An alanine stands out in this site, a tiny nonpolar side chain on a helix otherwise rich in charged residues. It belongs to the target, an antibiotic biosynthesis monooxygenase from Croceimicrobium, and the binder is a nanobody. The structures described here are predictions, and every verdict on binding is computed from them, not measured.

Target sequence: MGCLEASKCLNFPSKSAIYCLVYRFEVKADSEARFLEAWKELTLLFREHCGGLGSRIHWDSQGHFFAYAQWPDQETRERASDLLPASAQAWRSQMTESCLKIETVLEGEMEIDLLT

Starting nanobody: EVQLVESGGGLVQPGGSLRLSCAASGVTFGNNLTGWFRQAPGKGREFVATHRSYGTNSRTNYADSVKGRFTISRDNAGNSVYLQMNSLRAEDTAVYYCLFLPLGASPSDSSGSYWGQGTQVTVSS

Modelled complex:
């Protein structure tokens, strides 16, 4: 549906596309608890200090984890590491040390939201 | 507030068995990780076993050194975590610590994981 009237288009709110990422984590066999602790604490700091909209972490079929994360836009996500408090550094290190591999698998913009 | 109290440690001969218990108070049923770690003198804490709970499902994980000998279990109604230790070896001598890590959605009062004070297990002939 296009906007054919200038006044309606000018008054239309700017489109804001929720930016989404999926991460995969290959966690060391003896580090599951340390990983989940650090992931949780770091995720909370992203919400509190960086404008993050939250994340869910899932057990995958290969015995590892993947997490879906949401941000108001890509720019906010890109600025996030600069906005984290110093206290996040210990959690970041703990998360990284607990993993054999961390990768961004997918990223994109939300098109339709039917989650309630 | 979460509090964890371990019990069930003691002196046992090689090949013997012990059952450790961890009584948790201040916990709620939900997504969480519980587990057992151990620390021998002069060493760091070592992963032993974890139990992750989500919905009606759970997953367990064991250190290679204890697989087949140790079993972690949980009594959801009583908020207790157990470690059944069979075929004990001298190498299992350590202070055993219970761990509780809340994984639910409410972050405001949580500051990471909670640990018990430990219970001594000594395997000696």
């Amino acid at each position: 549906m296009g906007c054919l009237e200038a006044s309606k288009c000018l008054n239309f709110p700017s489109k804001s596309a929720i930016y989404c990422l999926v991460y995969r984590f290959e966690v060391k066999a003896d580090s599951e608890a340390r990983f989940l602790e650090a992931w949780k604490e770091l995720t909370l700091l992203f919400r509190e200090h960086c404008g993050g909209l939250g994340s869910r972490i899932h057990w995958d079929s290969q015995g590892h984890f993947f997490a879906y994360a949401q941000w108001p836009d890509q720019e906010t996500r890109e600025r996030a590491s600069d906005l984290l408090p110093a206290s996040a550094q210990a959690w970041r290190s703990q998360m990284t040390e607990s993993c054999l591999k961390i990768e961004t698998v997918l990223e994109g913009e939300m098109e339709i939201d039917l989650l309630t | 507030e979460v509090q964890l109290v371990e019990s069930g440690g003691g002196l046992v001969q090689p090949g013997g068995s012990l059952r450790l218990s961890c009584a948790a108070s201040g916990v709620t049923f939900g997504n969480n990780l519980t587990g057992w770690f151990r620390q021998a003198p002069g060493k760091g804490r070592e992963f032993v076993a974890t139990h992750r709970s989500y919905g009606t499902n759970s997953r367990t994980n064991y250190a290679d050194s204890v697989k087949g000998r140790f079993t972690i279990s949980r009594d959801n109604a009583g908020n207790s975590v157990y470690l059944q230790m069979n075929s004990l070896r001298a190498e299992d001598t350590a202070v055993y610590y219970c761990l509780f890590l809340p994984l639910g959605a409410s972050p405001s009062d949580s500051s990471g994981s909670y640990w018990g004070q430990g219970t001594q297990v000594t395997v000696s002939s």

Numbering runs sequentially along each chain, with no antibody scheme. In the starting model, the nanobody's L33 and F37 rest against that alanine, the target's A33. CDR3 follows the same helix past target residues L36, E37, K40 and E41, while CDR2 meets the target's E32, W59 and F65. Each mutant is made from the best design so far, called the template, and compared with it.

## S111G

The S111G change in CDR3 improves predicted binding. The serine only grazes the target's E41, whereas the glycine hydrogen-bonds to it through the backbone. Glycine's flexibility may let the loop settle into a position that allows this bond. The nanobody's R52 loses contact with the target's F65, but the mutant still comes out ahead and becomes the template.

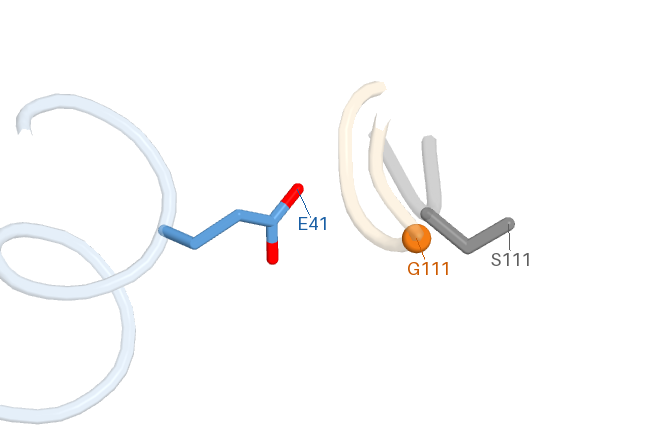
S111G beside the target's E41, with the old side chain in gray, the new one in orange and target residues in blue. In every panel, a dashed line is a polar contact in that particular model; some don't hold up in repeat predictions, and the text doesn't count them.

## S110T

With S110T, also in CDR3, the nanobody is less likely to bind, by the model. The serine lightly touches the target's E41 and L44, and the threonine makes no consistent contact. Its neighbors also lose their backbone hydrogen bonds, D109 to the target's K40 and G111 to E41. Threonine's branching close to the main chain may shift this stretch of loop. The template keeps S110.

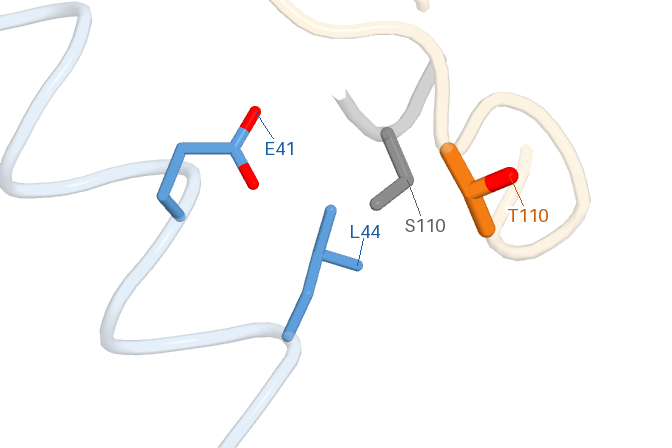
S110T with the target's E41 and L44.

## L103F

L103F in CDR3 sharply reduces predicted binding. The leucine lies against the target's L36 and K40, but with phenylalanine the model cannot place the nanobody reliably. Both side chains are hydrophobic, so the likely difficulty is fitting a larger, rigid ring against the helix. L103 stays.

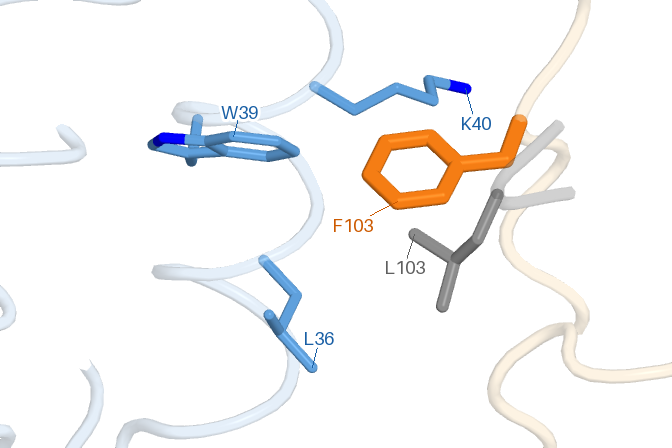
L103F laid onto the template's pose, with the target's L36, W39 and K40.

## P102T

Changing CDR3 with P102T makes the nanobody far less likely to bind, by the model. The proline's backbone accepts a hydrogen bond from the target's K40, and the mutant has no dependable docked structure. Threonine has the same carbonyl, so proline's value may lie in holding the loop in shape. The change is dropped.

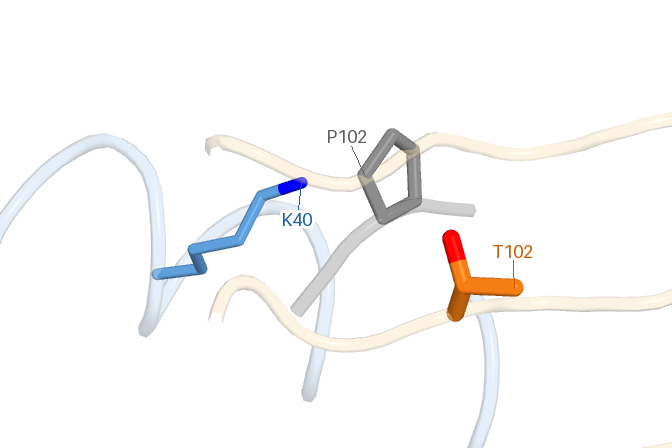
P102T near the target's K40.

## G111H

Predicted binding is essentially unchanged by G111H. In place of glycine's backbone bond to the target's E41, histidine hydrogen-bonds to E41 and E48 and leans on E41 and L44. The backbone bond to the target's K40 passes from the nanobody's D109 to S110.

Position 111 therefore has room for a large side chain, though the added contacts bring no net gain. Glycine and histidine both bond to E41, which may be what the original serine lacks. The template retains glycine.

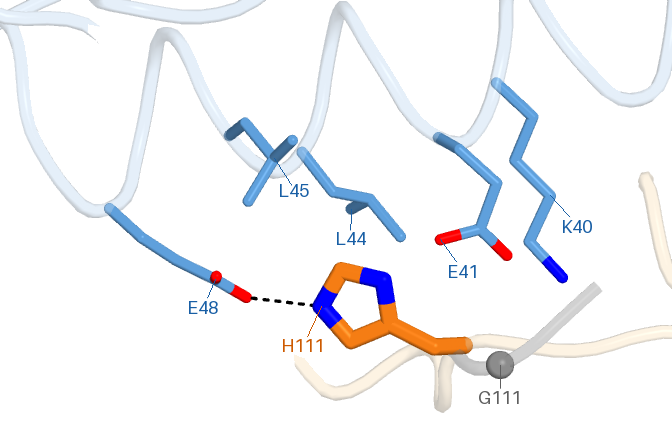
G111H among the target's K40, E41, L44, L45 and E48.

## A105L

The CDR3 mutant A105L has reduced predicted binding. Alanine's backbone forms a hydrogen bond with the target's R47, while leucine merely brushes R47 and L44. The extra bulk may hold the main chain away from the arginine. The nanobody's R52 regains contact with the target's F65, but this does not make up the loss, and A105 is kept.

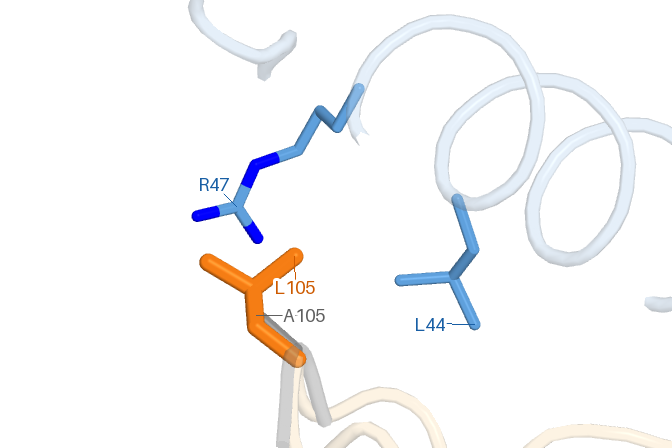
A105L with the target's L44 and R47.

## R59I

In CDR2, R59I greatly reduces predicted binding. The nanobody's arginine forms a salt bridge with the target's E32 and lies against the target's W59. With isoleucine, the model finds no convincing arrangement of the complex. Arginine can pair with an acid while presenting a flat face to an aromatic ring, and a short, uncharged side chain probably cannot replace that combination. The template is unaltered.

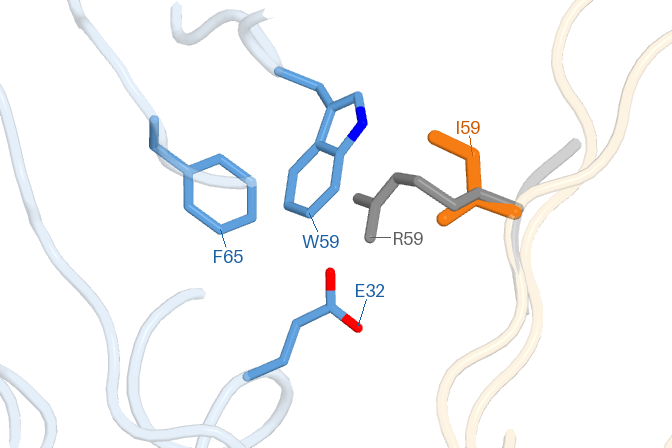
R59I overlaid on the template's pose, with the target's E32, W59 and F65.

## L99Y

L99Y, at the base of CDR3, makes the nanobody more likely to bind, by the model. Leucine hardly reaches the target's A33, whereas tyrosine sits firmly against it. Alanine leaves space above the helix surface, and the longer aromatic side chain appears to fill it. Y99 is carried forward in the new template.

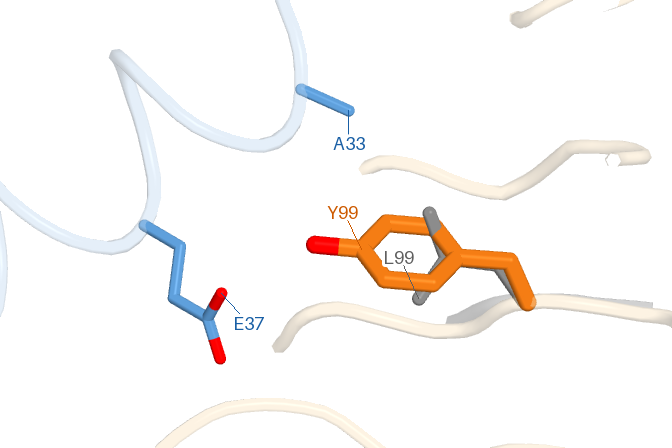
L99Y next to the target's A33 and E37.

## Y99K and G112K

Together, the CDR3 changes Y99K and G112K reduce predicted binding severely. In the template, Y99 covers the target's A33 and the backbone of G112 bonds to the target's E41. The double mutant cannot be docked with confidence.

Lysines might seem suited to an acidic helix, but one replaces a ring at a nonpolar contact and the other adds bulk where the main chain approaches the target. Either or both could be responsible, and neither is kept.

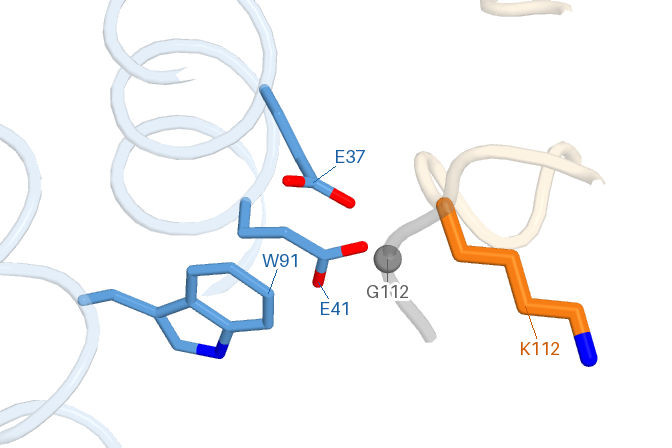
G112K with the target's E37, E41 and W91.

## Y99L and S113G

A mutant combining Y99L and S113G in CDR3 is much less likely to bind, by the model. Position 99 returns to a glancing contact with the target's A33. Serine at 113 bonds to the target's E37 through both backbone and side chain, and glycine keeps only the backbone bond.

The earlier comparison of leucine and tyrosine at 99 shows a smaller gap than this, which suggests that losing the serine hydroxyl adds to the cost. The template keeps Y99 and S113.

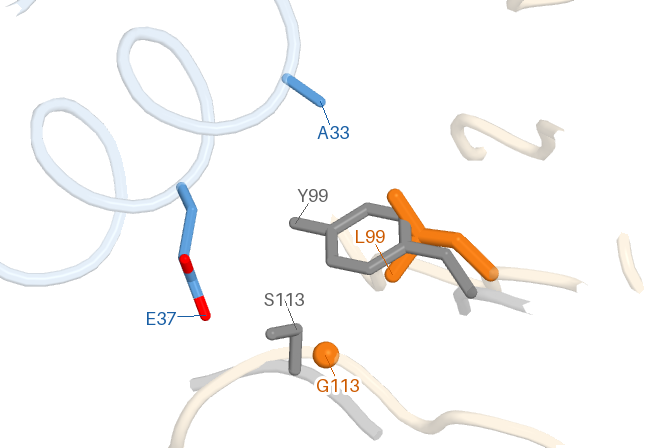
S113G and Y99L with the target's A33 and E37.

## L33G and S113T

Predicted binding is heavily reduced when L33G in CDR1 is paired with S113T in CDR3. The template's L33 touches the target's A33 and its S113 bonds to the target's E37, but the mutant's placement is too uncertain to read contacts from. Glycine removes a hydrophobic side chain, while threonine keeps a hydroxyl and adds a methyl group that may crowd it. Their effects cannot be separated, and both are discarded.

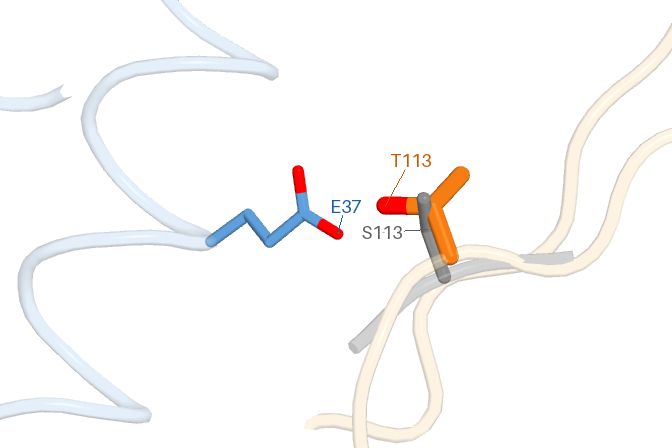
S113T laid onto the template's pose, beside the target's E37.

## R59D

R59D in CDR2 leaves the nanobody far less likely to bind, by the model. The arginine engages the target's E32 and W59, and the aspartate mutant yields no trustworthy complex. Aspartate would bring a negative charge near E32 and offers the tryptophan little surface. As isoleucine also fares badly, the loss of arginine's charge and reach may be explanation enough. R59 remains.

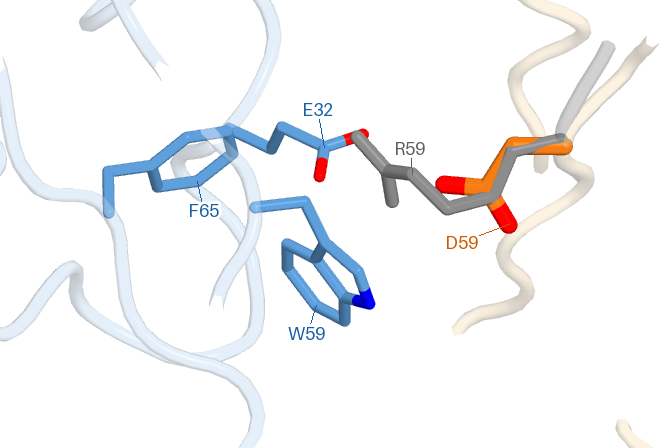
R59D overlaid on the template's pose, with the target's E32, W59 and F65.

## G30R and D109E

G30R in CDR1 and D109E in CDR3 together improve predicted binding. Neither glycine nor arginine at the nanobody's position 30 makes a lasting target contact, and glutamate at 109 keeps aspartate's backbone bond to the target's K40. The contacts do not explain the gain, and it cannot be assigned to either change. Both enter the template.

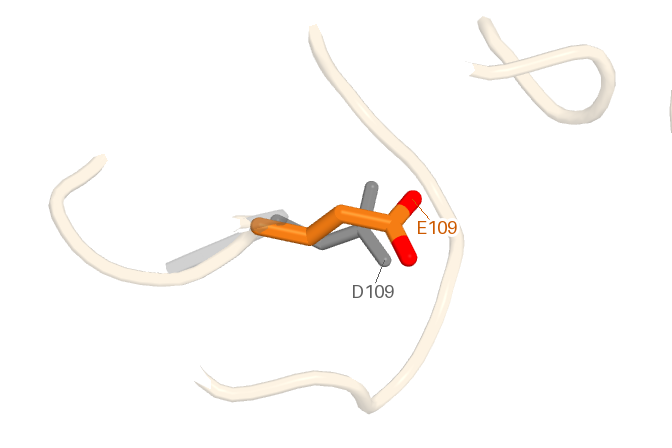
D109E, with no target residue close enough to be drawn.

## S113N

S113N in CDR3 brings a large reduction in predicted binding. Asparagine still hydrogen-bonds to the target's E37 and also presses against it, but the backbone bond that serine allows is gone. The longer side chain may hold the loop away from the helix. Alongside the glycine mutant, this suggests that the position needs both kinds of bond, although a hydroxyl does not rescue the mutant containing threonine. Serine is retained.

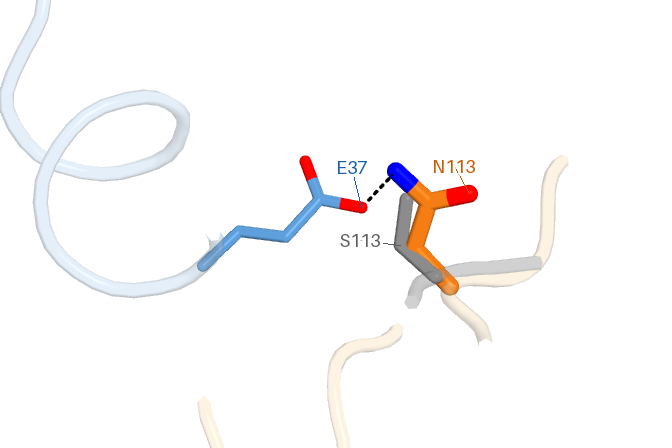
S113N against the target's E37.

## L103W

By the model, the CDR3 mutant L103W is much less likely to bind. In the current template, L103 only skims the target's K40, whereas tryptophan settles against the target's L36. The surrounding contacts rearrange: the nanobody's L101 and the backbone of G112 pick up K40, E109 loses its bond to that lysine, and N61 bonds to the backbone of the target's A29.

The new contacts may reflect a loop displaced by the ring, which would fit the result with phenylalanine. The template keeps leucine.

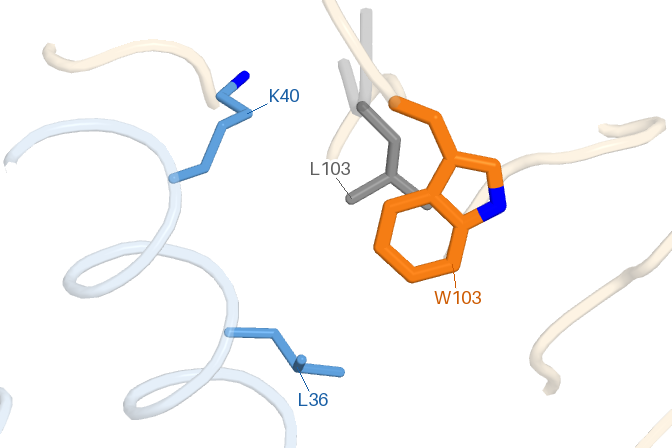
L103W with the target's L36 and K40.

## R52F

R52F in CDR2 leaves predicted binding about the same. The arginine forms a salt bridge with the target's E32 and contacts the target's L36, and phenylalanine preserves only the L36 contact. This salt bridge seems dispensable, perhaps because the ring suits the leucine well or because the nanobody's R59 is still available to E32. With no gain, R52 stays.

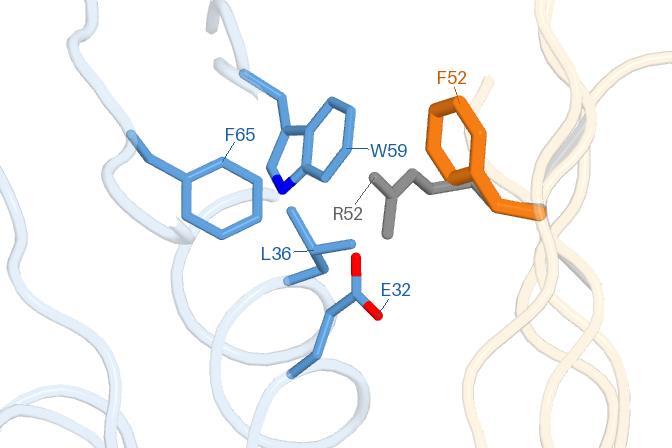
R52F among the target's E32, L36, W59 and F65.

## L101Q and G104V

The CDR3 pair L101Q and G104V strongly reduces predicted binding. In the template, L101 lies across the target's L36 and E37, and G104 just reaches the target's K40 and L44. The model settles on no credible complex for the mutant. Glutamine makes a hydrophobic contact polar, and valine restricts a flexible point in the loop, so either could be the cause. Neither is adopted.

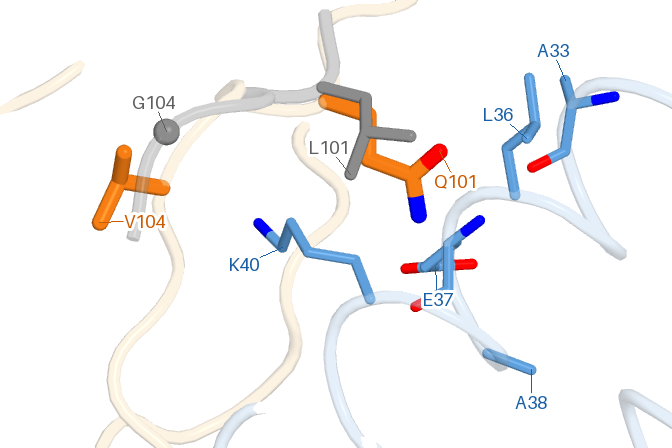
L101Q and G104V laid onto the template's pose, with the target's A33, L36, E37, A38 and K40.

## What the target wants

The best design overall carries G30R, L99Y, D109E and S111G. Its predicted binding is greatly improved over the start, and its interface is modelled with confidence.

Final nanobody: EVQLVESGGGLVQPGGSLRLSCAASGVTFRNNLTGWFRQAPGKGREFVATHRSYGTNSRTNYADSVKGRFTISRDNAGNSVYLQMNSLRAEDTAVYYCYFLPLGASPSESGGSYWGQGTQVTVSS

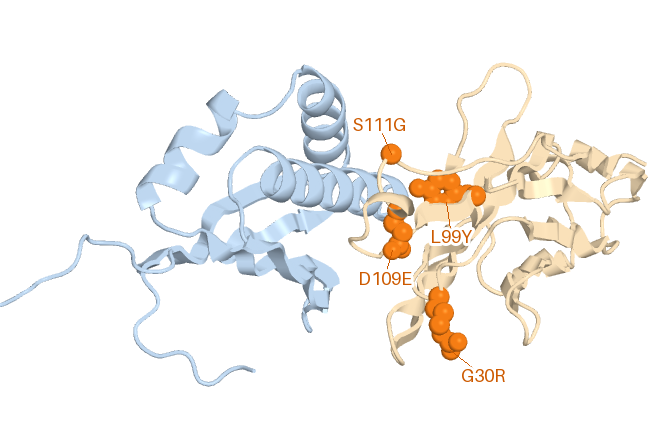
The whole final complex, with the target in pale blue, the nanobody in pale orange and side chains that differ from the start as orange spheres.

The predictions favor a nonpolar cover over the target's A33 and L36. The nanobody's L33, F37 and Y99 surround the alanine, with tyrosine preferred to leucine at 99, and L101 spans the target's L36 and E37. Further along the helix, CDR3 relies largely on its backbone: P102 and E109 bond to the target's K40, and G111 and G112 to E41. Serine suits 113, where its backbone and hydroxyl both engage E37. In CDR2, the favored residue at 59 is arginine, next to the target's W59 and E32.

Phenylalanine is tolerated at the nanobody's position 52 and histidine at 111. The predictions argue against aromatic rings at 103, isoleucine or aspartate at 59, threonine at 102 or 110, leucine at 105 and asparagine at 113. Overall, they favor added bulk over the target's alanine and a CDR3 that keeps its main chain close to the helix.